The target is large ribosomal subunit protein bL21 from an Anaerolineales bacterium.

Target sequence: MKFAIVESGGKQYRAVEGTTIDVDRLAHEVGKKFDFERVLLVADGDTVSVGTPTVSVKVSATVVDHIKGPKVLSFKYRPKKRIRVRGGNRAHYTRLKIESIG

Starting minibinder sequence: SRERDEALNRMFKAVILFFAGMPDDMPLSLKFLKRMLELLKQAYRFHKAYLKRLRARGDREGAREAKENIRKAKALVKRAKRRIREVKAQ

This is the structural model for those sequences.
């Protein structure tokens, strides 16, 4: 079982072969296959390899879709006041399938 | 140097993220748990020292993040130590 920590858009994500992750929106077209520029950690069985700065292991992914997250509703709750819900922001994501680690 | 600090921060954040995402009941070997403890102790020590440097630079946002990572690493160290004791007692 292989895991990796990859960096995208200044954020880190857990990648597991054959699974999907949602990262901040990328400019790649749906169906594009690419390798992550930075891989920070790879775990394979009992072995954990940690980069300083990166691990020289390739992590490949395919763009599955570009999606928006749910609307984020923001308010402060106050006792004895009606709770008011209103529309907010939607984060933009790219859904990736992790094809291979190593 | 600042470049070295930034590289180590990225690396130790990845360590914390990886182990934080593991279920508490995941079966893990003693060898793996010892490696986990080693890495998490290093992450803890790094972020404590890094917090001091960030405060000295006036980097308030970086300092807040380092404090959070200290708390996460400390909790994960405790988890790793507990898991090691459990494996040794089986």

Every structure and outcome described here is a computed prediction, and none is a laboratory measurement.

The variant F18→K/L39→N ranks far below the starting design, its parent. In the parent, F18 on binder helix 1 rests against the target's strand residues F3, I5, L41 and A43, while L39 on helix 2 contacts target V50. The variant cannot be placed reliably on the target, probably because charged and polar groups are poor partners for these hydrophobic surfaces.

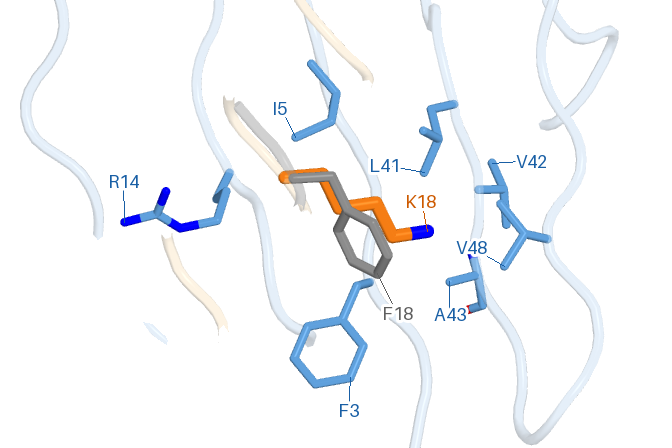
F18→K is overlaid on the parent's pose near target F3, I5, L41 and A43, with the old side chain gray, the new one orange and target residues blue. Throughout, dashed lines are the polar contacts of just the one model drawn; the text goes by what most predictions agree on, which may be fewer bonds.

K31→M/F32→H also ranks much lower. Both positions lie in helix 2, where K31 has no consistent partner on the target but F32 lies against target D46 and V48. No dependable binding mode emerges. Exchanging the phenyl ring for a smaller, more polar imidazole is the likelier cause, although the mutations are not tested separately.

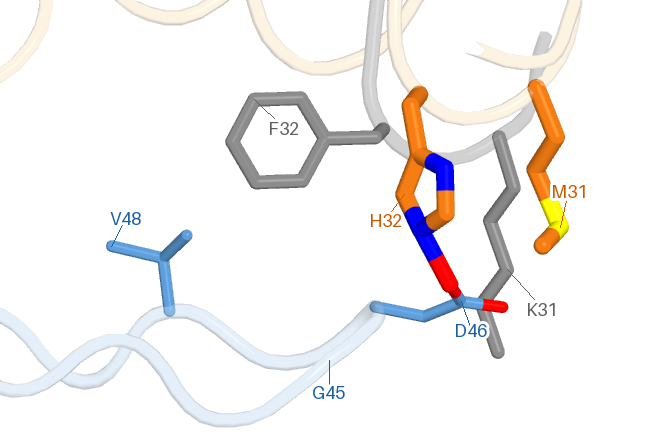
K31→M and F32→H are shown with target G45, D46 and V48.

S29→Y/L39→V is predicted to destabilize the complex strongly. The binder's loop residue S29 donates a hydrogen bond to target D46, a role that the far longer tyrosine is unlikely to fill from the same backbone position. Valine keeps position 39 hydrophobic but may fall short of target V50. The variant's placement is too uncertain to check either idea.

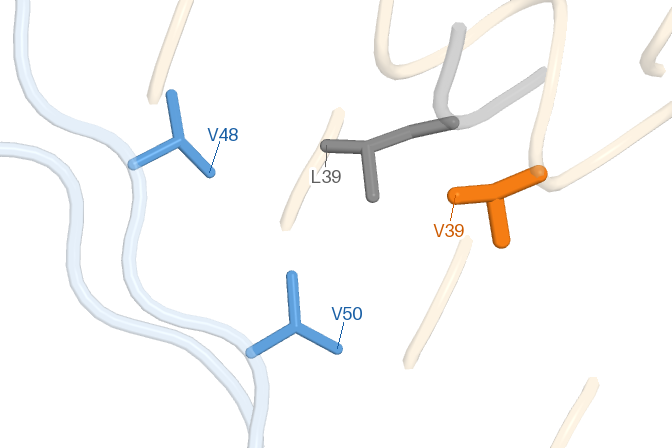
L39→V is superimposed on the parent's pose beside target V48 and V50.

With A14→I/L17→A, the design ranks far worse and its position on the target becomes unclear. In helix 1 of the parent, A14 fits against target I5 and L40, and L17 covers target I5, Q12 and Y13, with a backbone hydrogen bond to target R14. Isoleucine may crowd the first site while alanine leaves the second underfilled.

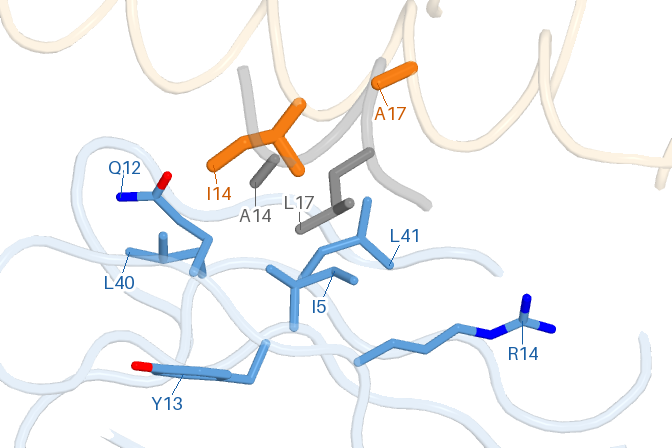
A14→I and L17→A appear among target I5, Q12, Y13, R14, L40 and L41.

M11→I/S29→D ranks well below the parent, with no reliable docking. The flexible M11 in helix 1 contacts target V50, which a shorter, branched isoleucine may reach less easily. Aspartate at position 29 replaces the hydrogen bond donor for target D46 with a like charge, so repulsion is also plausible.

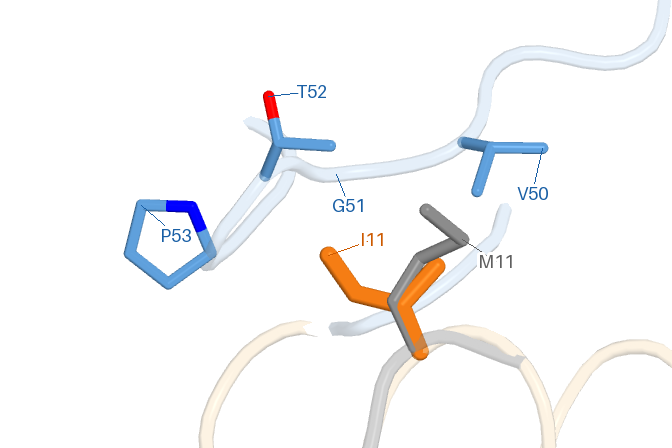
M11→I is overlaid on the parent's pose next to target V50, G51, T52 and P53.

A large drop in rank follows L17→A/F32→W. Alanine again removes most of the side chain that meets target I5, Q12 and Y13, while tryptophan puts a larger ring where F32 meets target D46 and V48. The complex is not modelled convincingly, and because L17→A is present, the result does not establish whether tryptophan alone would fit.

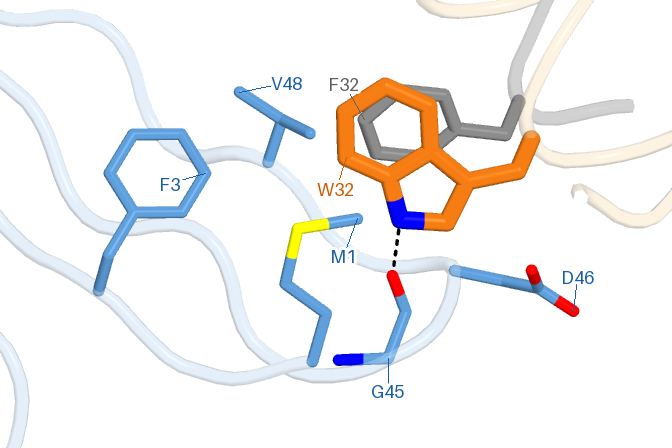
F32→W is shown with target M1, F3, G45, D46 and V48.

F18→I/F32→H likewise ranks much worse. It removes the aromatic ring from the target's F3, I5, L41 and A43 patch and alters the one beside target V48. Isoleucine is hydrophobic, but its branching close to the backbone may suit the helix or the patch poorly. No clear pose is available, and F32→H could account for the loss by itself.

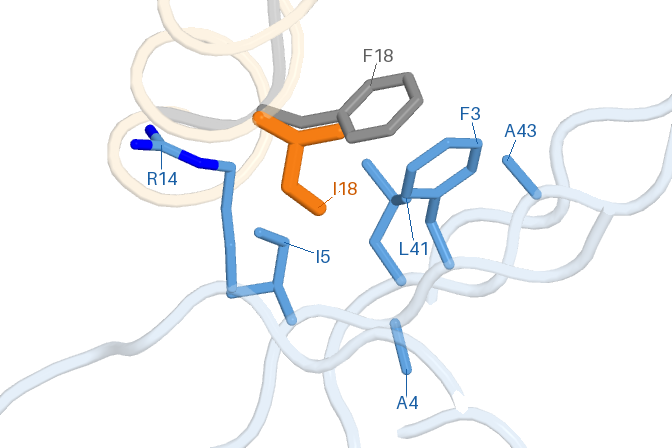
F18→I is laid onto the parent's pose among target F3, I5, L41, A43 and their neighbors.

The variant K13→S/G21→E ranks lower than the parent. These helix 1 residues only graze the target, K13 at Q12 and G21 at R14. Glutamate might be expected to pair with that arginine, but the variant has no well-defined pose, and the parent's slight contacts do not explain the decline.

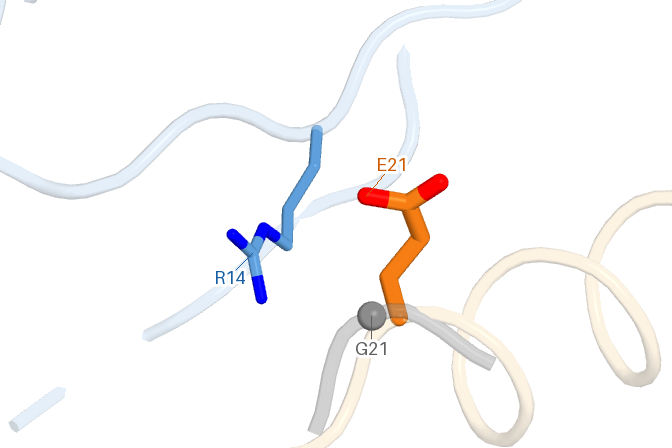
G21→E is shown beside target R14.

For K31→Y/F32→V, the prediction is a strongly destabilized complex of uncertain geometry. Valine probably covers less of target D46 and V48 than F32 does. A new ring at position 31, which has no regular target contact in the parent, does not appear to compensate.

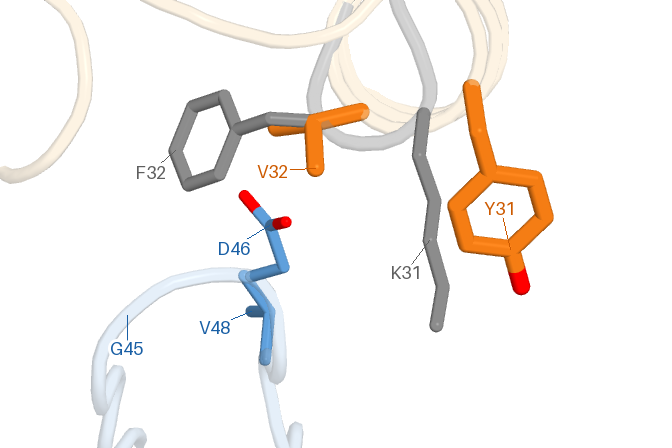
K31→Y and F32→V are drawn with target G45, D46 and V48.

R10→M/K31→Y ranks worse than the parent. R10 in helix 1 sits close to the like charge of target R38, so a neutral methionine might be expected to relieve repulsion, yet the variant finds no convincing placement. Arginine may offer something useful near the target's acidic E7, or the accompanying tyrosine may be responsible.

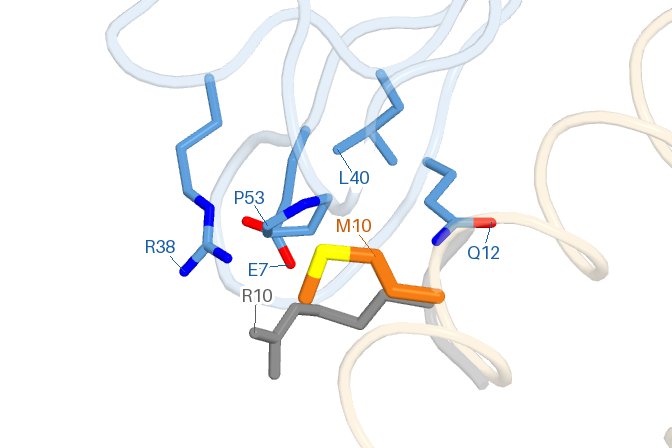
R10→M is shown with target E7, Q12, R38, L40 and P53.

L17→V/F18→Y also ranks lower, and its binding mode is unresolved. Both parent residues contact target I5. Valine shortens the side chain that extends to target Q12 and Y13, and tyrosine brings a hydroxyl to the nonpolar patch around target F3, L41 and A43. Either change could impair the fit.

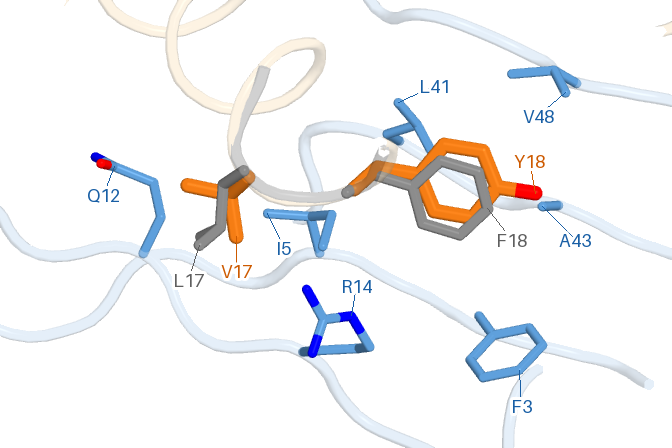
L17→V and F18→Y appear with target F3, I5, Q12, R14, L41, A43 and V48.

V15→L/L17→W is predicted to destabilize the complex. It enlarges two helix 1 residues, V15 against target V50 and L17 against target I5, Q12 and Y13. The added bulk may keep the helix from lying close to the strands, though the model is too uncertain to show this.

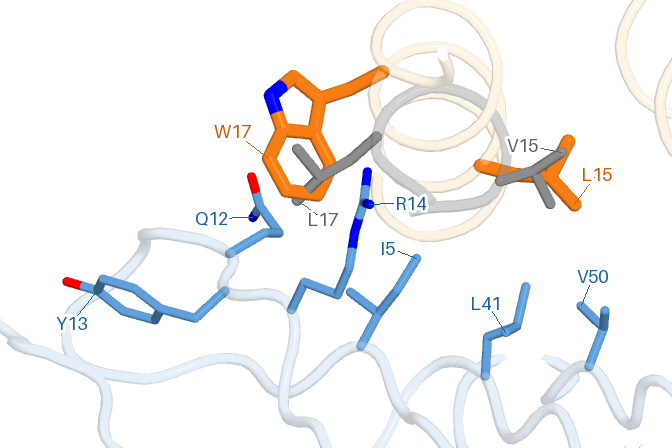
V15→L and L17→W are shown with target I5, Q12, Y13, R14, L41 and V50.

The binder mutations L40→N/V77→I give a variant that ranks higher and becomes the parent. Position 40 in helix 2 and position 77 in helix 3 make no persistent contact with the target before or after the change. Contacts therefore do not explain the gain, which may arise within the binder's own fold.

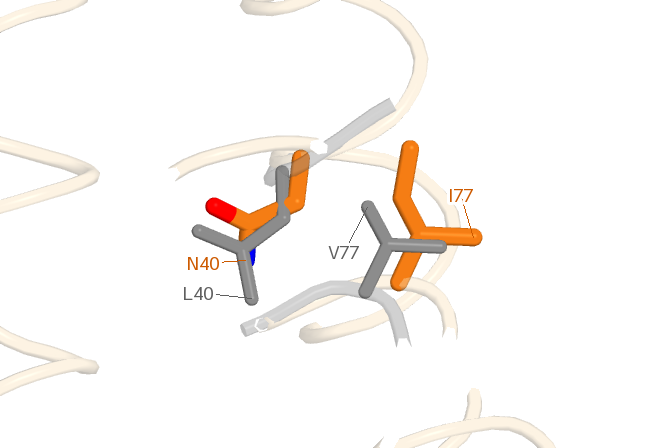
The binder's L40→N and V77→I are shown, with no target residue near enough to draw.

Adding A7→N/V87→K is predicted to stabilize the complex substantially, and both mutations are carried forward. In helix 1, N7 reaches the target's loop residue P53, whereas A7 had no lasting contact. Position 87 in helix 3 remains outside the interface. The unchanged binder R10 also gains a salt bridge with target E7 and rests against target L40. Better seating of this end of helix 1 may explain the improvement, but neither mutation can be credited alone.

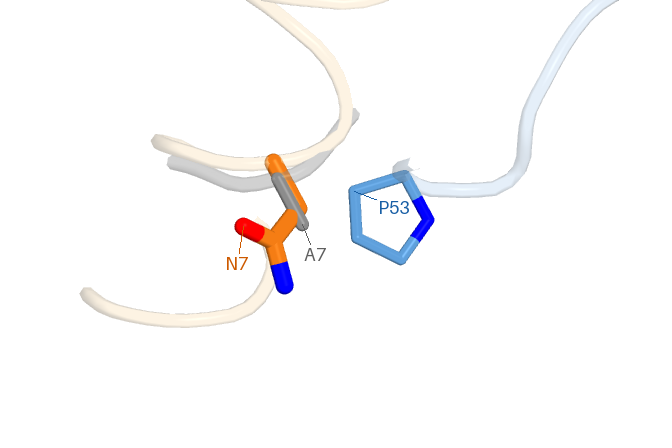
A7→N is shown next to target P53.

N7→F/L17→M ranks far below this new parent. F7 still touches target P53, and M17 meets target I5, Q12 and Y13 just as leucine does. Elsewhere, binder L39 gains contact with target V48, but R10 loses its contact with target L40 and A14 loses a backbone hydrogen bond to target Q12. The mutations thus keep their own partners while apparently disturbing how helix 1 sits.

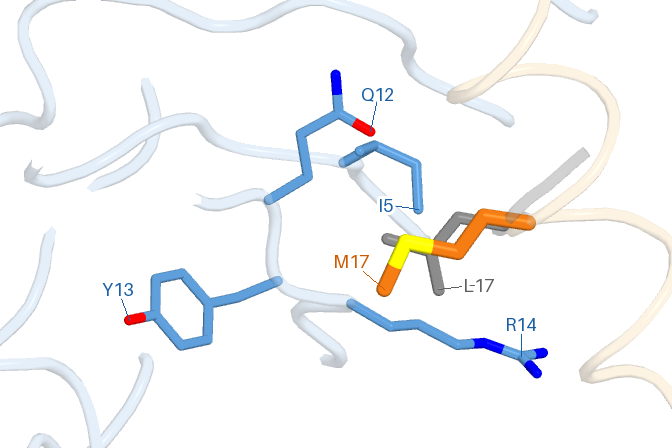
L17→M is drawn with target I5, Q12, Y13 and R14.

G21→N/S29→N ranks much lower too, without a trustworthy pose. Asparagine adds a side chain where G21 only brushes target R14, and it replaces the serine bonded to target D46. Although an amide can donate a hydrogen bond, its greater length may not suit this loop. Crowding at position 21 is another possibility.

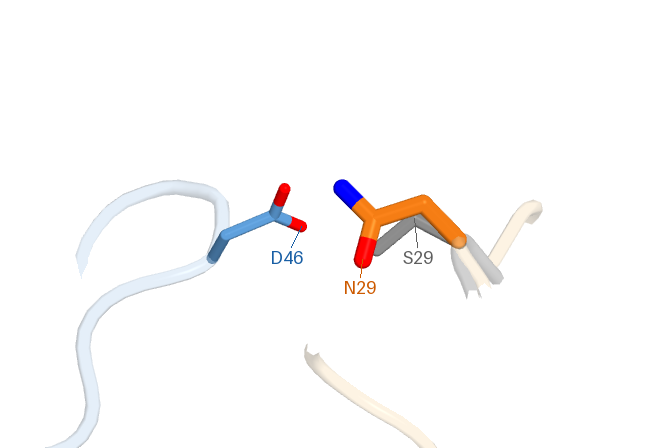
S29→N is superimposed on the parent's pose beside target D46.

F12→G/F18→L ranks better than the parent and is kept. Position 12 in helix 1 does not engage the target in either form. L18 retains the contacts of F18 with target F3, I5, L41 and A43, though not its backbone hydrogen bond to target R14. New contacts join binder M11 to target L40, binder K13 to target Q12 and binder M22 to target F3. Meanwhile, binder V15 leaves target V50, and binder R35 loses a hydrogen bond to the backbone of target V48. The smaller side chains may let helix 1 settle differently, with each mutation's share unknown. The patch evidently does not require an aromatic partner.

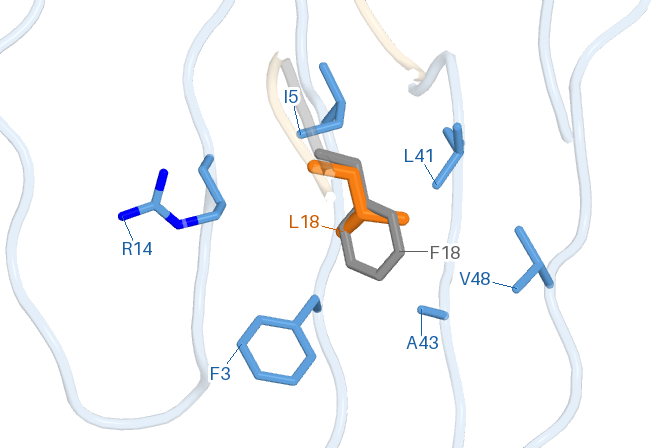
F18→L is shown with target F3, I5, R14, L41, A43 and V48.

This variant, carrying A7→N/F12→G/F18→L/L40→N/V77→I/V87→K, is the best overall. It ranks far above the starting design, and its interface is predicted with confidence.

Final minibinder sequence: SRERDENLNRMGKAVILLFAGMPDDMPLSLKFLKRMLELNKQAYRFHKAYLKRLRARGDREGAREAKENIRKAKALIKRAKRRIREKKAQ

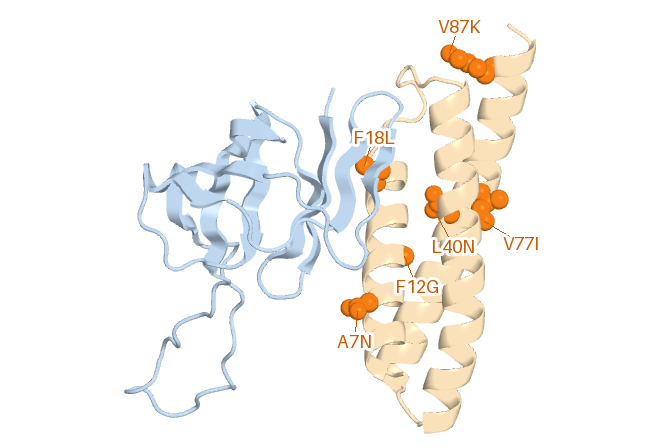
The final complex is shown with the target pale blue, the binder pale orange and the side chains that differ from the start as orange spheres.

For this target, the predictions favor a helix that lays closely fitting nonpolar side chains across the strands. The binder's small A14 sits on target I5 and L40, L17 spans target I5, Q12 and Y13, and leucine or phenylalanine at 18 covers target F3, I5, L41 and A43. Around them, binder M11 meets target L40, G51 and P53, V15 meets target L41, and the loop residues M22 and M26 meet target F3. From helix 2, F32 covers target A43, D46 and V48, R35 and M36 flank target V48, and L39 contacts target V50.

The favored polar partners are an arginine at binder position 10, which pairs with target E7 despite the nearby target R38, and a serine at 29 for target D46. Backbone hydrogen bonds also link binder positions 10 and 14 to target Q12. N7 arrives with the large gain, but its contact with target P53 is not evident in the final model.

The predictions argue against charged or polar groups on the hydrophobic contacts, added bulk at binder positions 14 and 15, an acid facing target D46, and replacing L17, S29 or F32, even conservatively. Because every variant pairs two mutations, these preferences are inferences, best supported where several different replacements accompany a lower rank.